Shaping a minibinder against a Cro/C1-type helix-turn-helix protein

The surface covered by the binder was a patch of short helices and loops, mixing hydrophobic and charged side chains, on a Cro/C1-type helix-turn-helix DNA-binding protein from Paenibacillaceae. The binder, 78 residues long, lay against it with two helices.

Target sequence: MRRELGRCRLGVVLDEIGWSQQDLSDYSAVPKSVISRALSEEPDQKRKISLRDAIAITDAIYVVTGKYYHPRELYEGTLMPPSRRSEGES

Starting binder: PSLREIFDILLNEGDYILDEISEVNREIEELYAALAAGAGGAAEIEAELERKLRRKRQLLRELDRTFDKIYAVMAAAQ

Backbone model:
């Protein structure tokens, strides 16, 4: 199995929790069209979800499944490897 | 400003930072491609790459701060 390290991916999250795009739309109230564009494999058709929608998505996942995802995990290129000095400190 | 106004401002800041990260990621990819092509000026390209990576780290820290503020506002609003 091969994965793109460092890419934030909504599709990976949905696979982990076993949800369809429609399930996510139903629970988060985010339109399915927004979810579909976020998951597009076509680079010029892929649209970044708004931070408001990302929060709604991760909140819905937490409420329904109990699994916590930080909204930044839904965005490519925003994950930092763990470090002893922590890149999460401002 | 009200908590709702602060929340909206922070969401807009976060969206802006995310767009900036996307741009710097593209610029970094272009610089790596230039190094791989073996063009002259490798030292200048590497210096520019260093600046872009430093910028990206700064943007990621600002994104984390913005998230922390958003969640603090959400906690205060409940």
């Amino acid at each position: 199995m091969r994965r793109e390290l460092g890419r934030c991916r909504l599709g990976v999250v949905l696979d982990e929790i076993g949800w369809s795009q429609q399930d996510l739309s139903d629970y988060s109230a985010v339109p399915k069209s927004v979810i579909s564009r976020a998951l597009s494999e076509e680079p010029d058709q892929k649209r970044k979800i708004s931070l408001r929608d990302a929060i709604a998505i991760t909140d819905a996942i937490y409420v329904v499944t109990g699994k916590y995802y930080h909204p930044r995990e839904l965005y490519e290129g925003t994950l930092m490897p763990p470090s002893r000095r922590s890149e999460g400190e401002s | 400003p009200s908590l709702r106004e602060i929340f909206d401002i922070l969401l807009n800041e976060g969206d802006y930072i995310l767009d900036e990260i996307s741009e710097v990621n593209r610029e970094i990819e272009e610089l790596y491609a230039a190094l791989a092509a073996g063009a002259g000026g490798a030292a200048e390209i590497e210096a520019e790459l260093e600046r872009k990576l430093r910028r990206k780290r700064q943007l990621l820290r600002e994104l984390d701060r913005t998230f922390d503020k958003i969640y603090a506002v959400m906690a205060a609003a409940q």

All structures and effects described here were computed from models of the interface, not measured. Each step was compared with the baseline, the best design up to that point. Mutations always refer to the binder.

1. L11A shortened a leucine in the first helix that rested on target L51 and R52. The binder's predicted grip stayed about as it was. Alanine kept only R52, while binder F7 reached R52 and binder L53 reached target M80, which may have offset the loss. The baseline was unchanged.

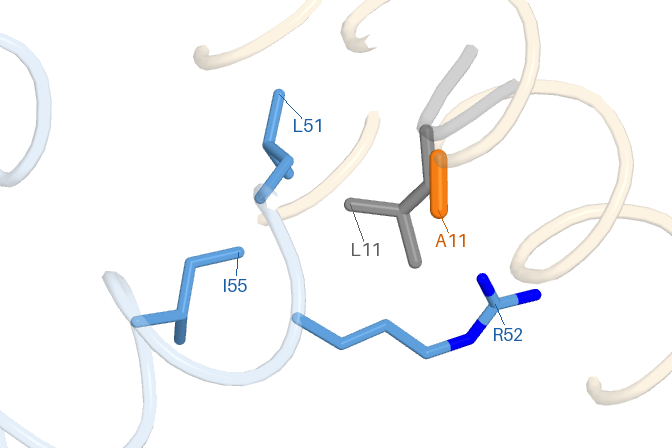
L11A beside target L51, R52 and I55, with the old side chain gray, the new one orange and target residues blue. Throughout, dashed lines are the polar contacts of just the one model drawn; a bond that most other predictions lack is treated as absent in the text.

2. R65K exchanged one positive residue for another at a second-helix position with no lasting target contact. In the prediction, the variant roughly matched the baseline. Lysine also stayed clear of the target and was not kept.

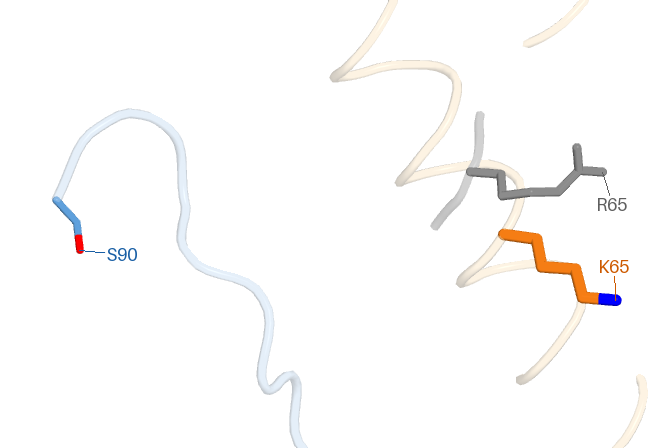
R65K with target S90.

3. R65Y put an aromatic ring in place of the same unengaged arginine. Modelled binding stayed about where it was. Tyrosine found no stable partner either, suggesting that the position lay outside the interface, and the arginine remained.

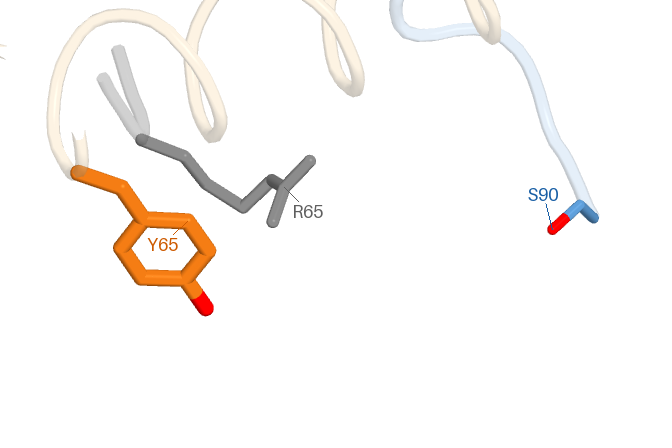
R65Y with target S90.

4. N12R replaced a first-helix asparagine that had no regular contact with the target. The computed effect on binding was negligible. Even the longer arginine engaged nothing, and it was not adopted.

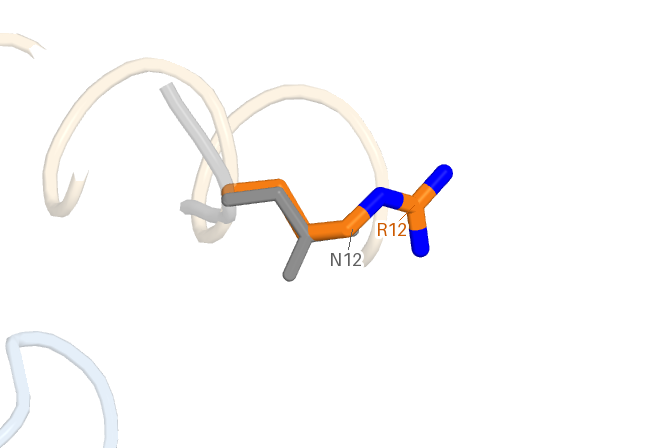
N12R, with no target residue near enough to draw.

5. L18K and F67R introduced two positive charges. Binder L18 had leaned on target K48 and Y75, and binder F67 on target L51, H70, P71 and R72. The predicted grip was greatly loosened, and the binder could no longer be placed reliably. Both mutations put charge into nonpolar packing near basic target residues, so either might have been responsible. Both were discarded.

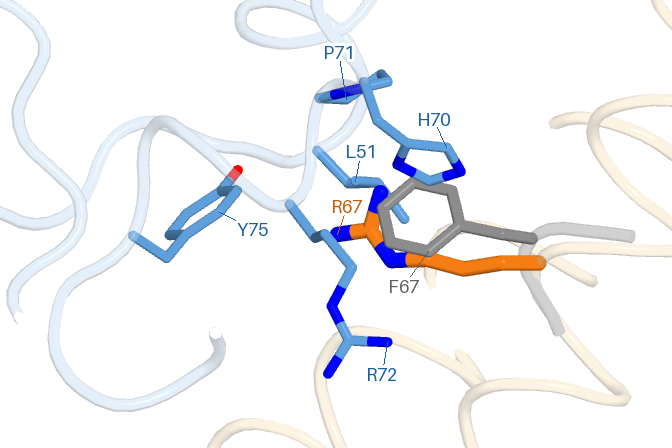
F67R, laid onto the earlier pose, with target L51, H70, P71, R72 and Y75.

6. F67K changed only the phenylalanine lying against target L51, H70, P71 and R72. The variant fell far below the baseline in predicted binding, again without a trustworthy pose. A single lysine here was enough, probably because burying a charge beside R72 was costly. The phenylalanine stayed.

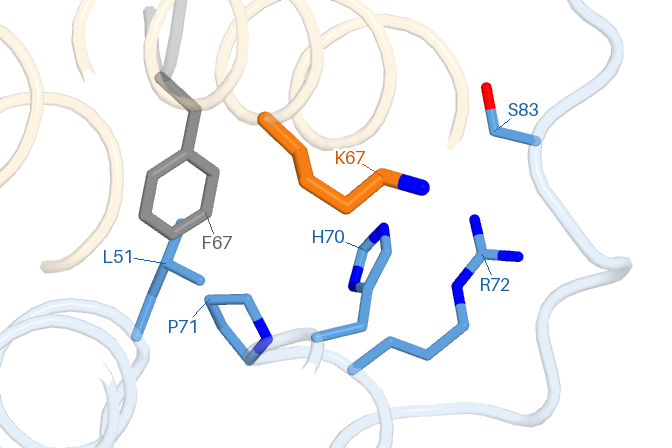
F67K with target L51, H70, P71, R72 and S83.

7. G14A added a methyl group to a first-helix glycine that only grazed target L51. Modelled binding got much worse. Alanine likewise just brushed L51, so the contacts did not explain the result, although there may have been no room for a side chain. Glycine was retained.

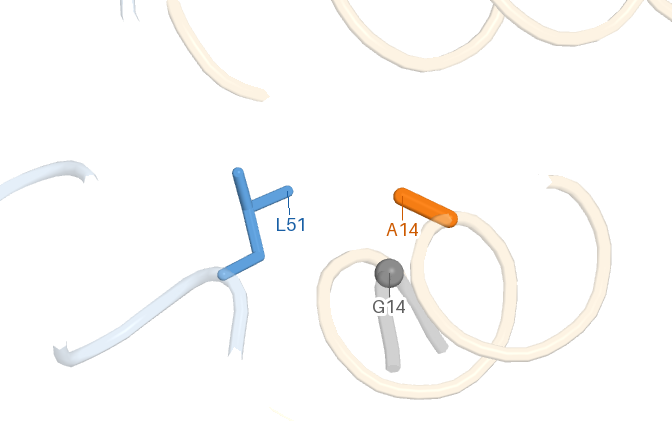
G14A with target L51.

8. F67I substituted a smaller, branched hydrophobe for the ring on target L51, H70, P71 and R72. The computed effect was favorable. Isoleucine kept the first three contacts and the binder shifted, bringing its L63 and D64 against target R72 and its I70 against target I55, while its L60 left target M80. The compact side chain apparently let the second helix settle better while keeping the site nonpolar. This became the baseline.

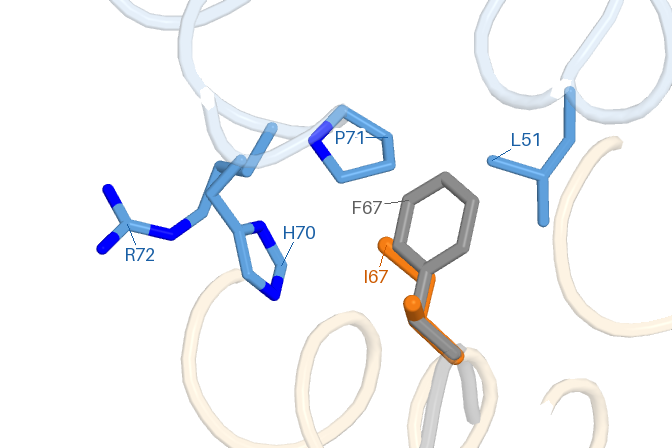
F67I, with the old binder laid onto the new pose, beside target L51, H70, P71 and R72.

9. Y71V removed a second-helix tyrosine that now lay on target I55 and P71 and hydrogen-bonded to target D59. The predicted grip weakened. Valine held none of these contacts, presumably because it lacked both the reach and the hydroxyl. Among other rearrangements, binder R4 came near the like charge of target R52. The tyrosine stayed.

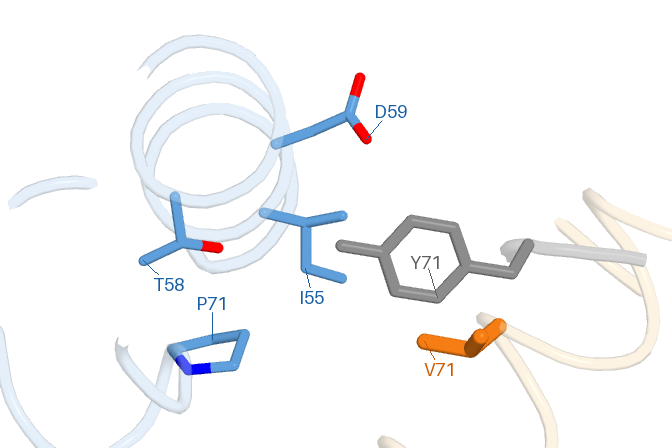
Y71V with target I55, T58, D59 and P71.

10. L60I and R65E altered a second-helix leucine resting on target R72 and the arginine that had no partner. The pair was predicted to outperform the baseline. Binder I60 touched target R72, T78 and M80, and binder N25 gained a hydrogen bond to the backbone of target G77. Binder E65 made no steady contact, though its negative charge might have suited this basic surface from a distance. Neither mutation was tested alone, and both were carried forward.

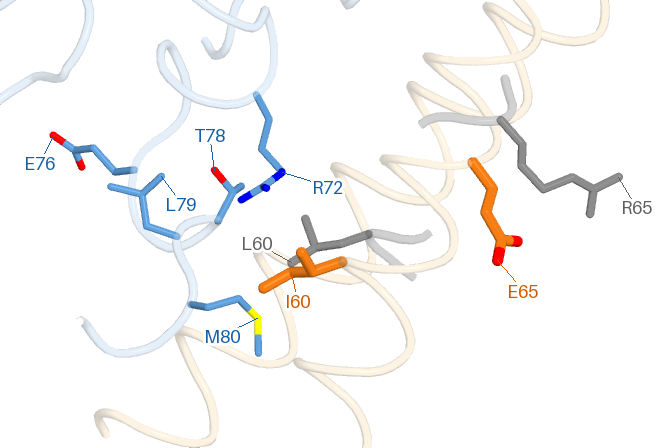
L60I and R65E with target R72, E76, T78, L79 and M80.

11. L11E and I60L changed the leucine on target L51 and R52 and the isoleucine on target R72, T78 and M80. Modelled binding became much worse. Binder E11 touched target S50, L51 and R52 and hydrogen-bonded to the backbone of the last two, while binder D15 lost its own bond to L51. Binder L60 no longer reached R72. A partly buried carboxylate displacing D15 was a plausible cause, but the reversal at position 60 may have contributed. Neither was kept.

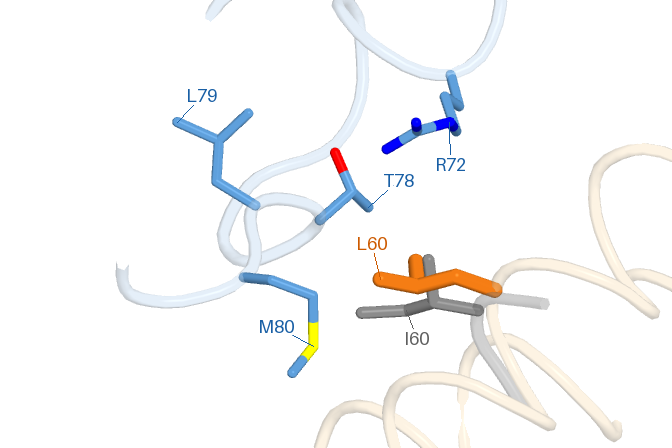
I60L with target R72, T78, L79 and M80.

12. D64Y and I70F placed two rings on the second helix, where the aspartate had packed and formed a salt bridge with target R72 and the isoleucine had touched target I55. The computed effect was strongly unfavorable. Binder Y64 met target H70 instead, and binder F70 still touched I55. The salt bridge vanished, binder I60 and L63 left R72, and binder M74 left I55. Lost charge pairing, added bulk or both could have been responsible, and the baseline stood.

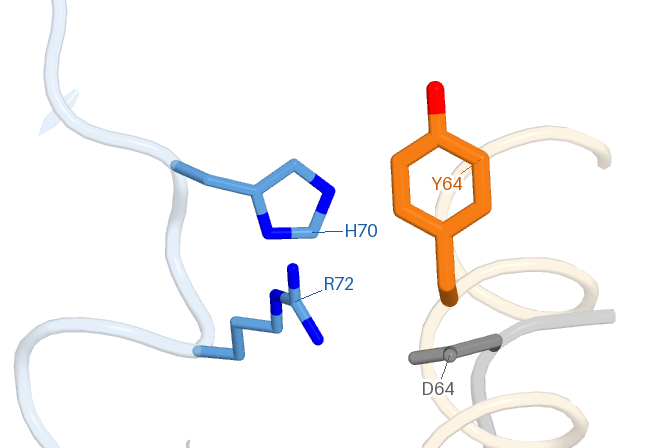
D64Y with target H70 and R72.

13. L18Y and N25H replaced the leucine on target K48 and Y75 and the asparagine bonded to the backbone of target G77. The predicted grip slackened. Binder Y18 added target T78 to its contacts, but binder H25 merely rested on G77, and binder R4 again approached target R52. The lost hydrogen bond may have outweighed the extra packing, though the two mutations were not separated. Both were dropped.

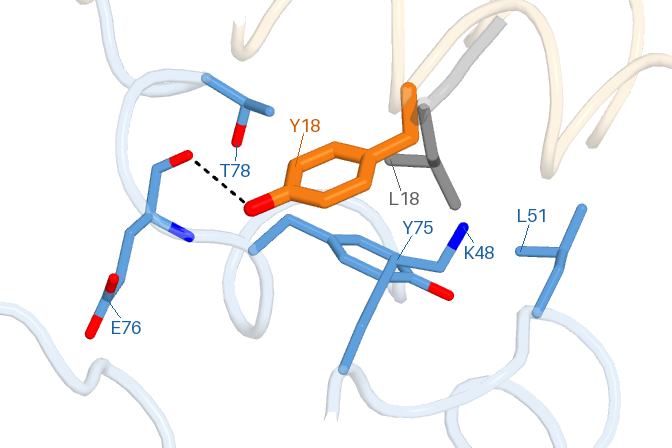
L18Y with target K48, L51, Y75, E76 and T78.

14. K56W replaced a second-helix lysine that hydrogen-bonded to the backbone of target G77. The variant surpassed the baseline in predicted binding. Tryptophan preserved that bond and spread across target T78, L79, M80 and P81. Binder L18 and S22 gained hydrogen bonds to target K48 and binder N25 met target P82, while binder R57 and I60 released M80. The indole probably suited this loop by offering both a hydrogen-bond donor and a broad nonpolar face. This became the baseline.

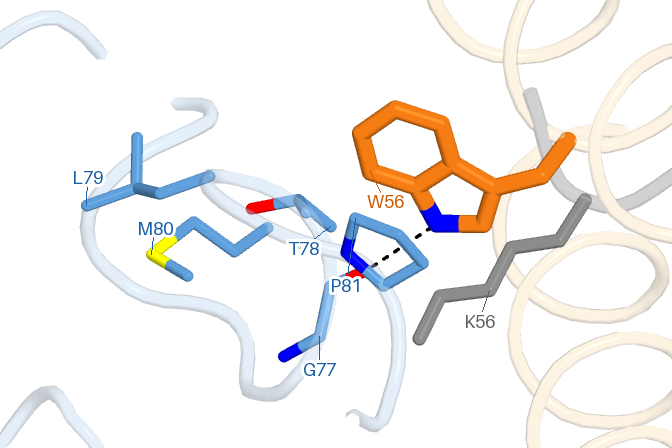
K56W with target G77, T78, L79, M80 and P81.

15. D19E lengthened a first-helix aspartate that formed a salt bridge with target K48. Modelled binding hardly moved. Glutamate only skimmed K48, and the bond from the backbone of binder L18 to that lysine disappeared. The aspartate was retained.

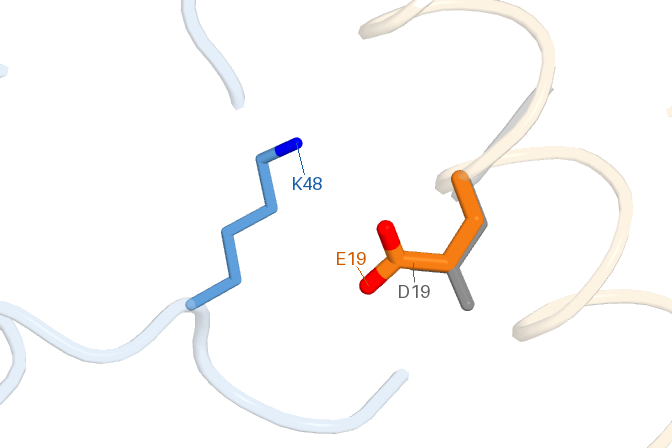
D19E with target K48.

16. D19L removed the charge from that same partner of target K48. The computed effect was again negligible. Leucine made no lasting contact, and the binder L18 backbone bond was lost once more. Both results suggested that this salt bridge contributed little, perhaps because water competed for it. The baseline was unchanged.

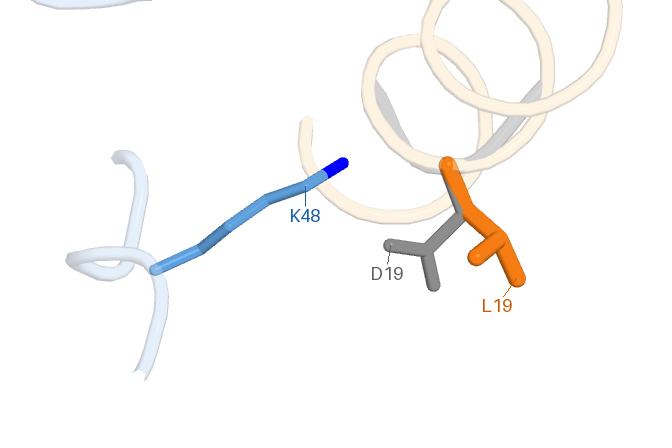
D19L with target K48.

The best design was the one from step 14, carrying K56W, L60I, R65E and F67I. It was predicted to bind far better than the start, with a confidently modelled interface.

Final binder: PSLREIFDILLNEGDYILDEISEVNREIEELYAALAAGAGGAAEIEAELERKLRRWRQLIRELDETIDKIYAVMAAAQ

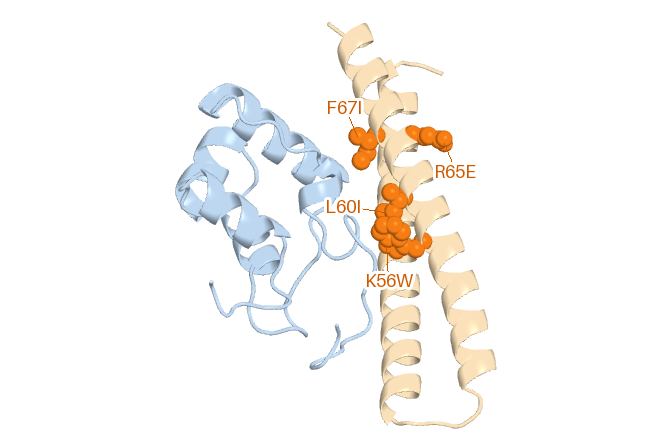
The final complex, with the target pale blue, the binder pale orange and the side chains that differ from the start as orange spheres.

The predictions favored a second helix that supplied well-fitted hydrophobic side chains: compact isoleucine at binder position 67 against target L51, H70 and P71, tyrosine at 71 reaching target I55 and D59, and tryptophan at 56 along the target loop from G77 to P81. On the first helix, they favored glycine at 14 beside target L51.

With less certainty, because the evidence came from paired mutations, they favored binder I60 and D64 at target R72, L18 against target Y75, and the bonds from binder D15 and N25 to the target backbone. Binder positions 12, 19 and 65 tolerated the single substitutions tried, and 11 tolerated alanine. The predictions argued against positive charge at 67, a short side chain at 71 and even a methyl group at 14, and they cautioned against glutamate at 11 and paired rings at 64 and 70.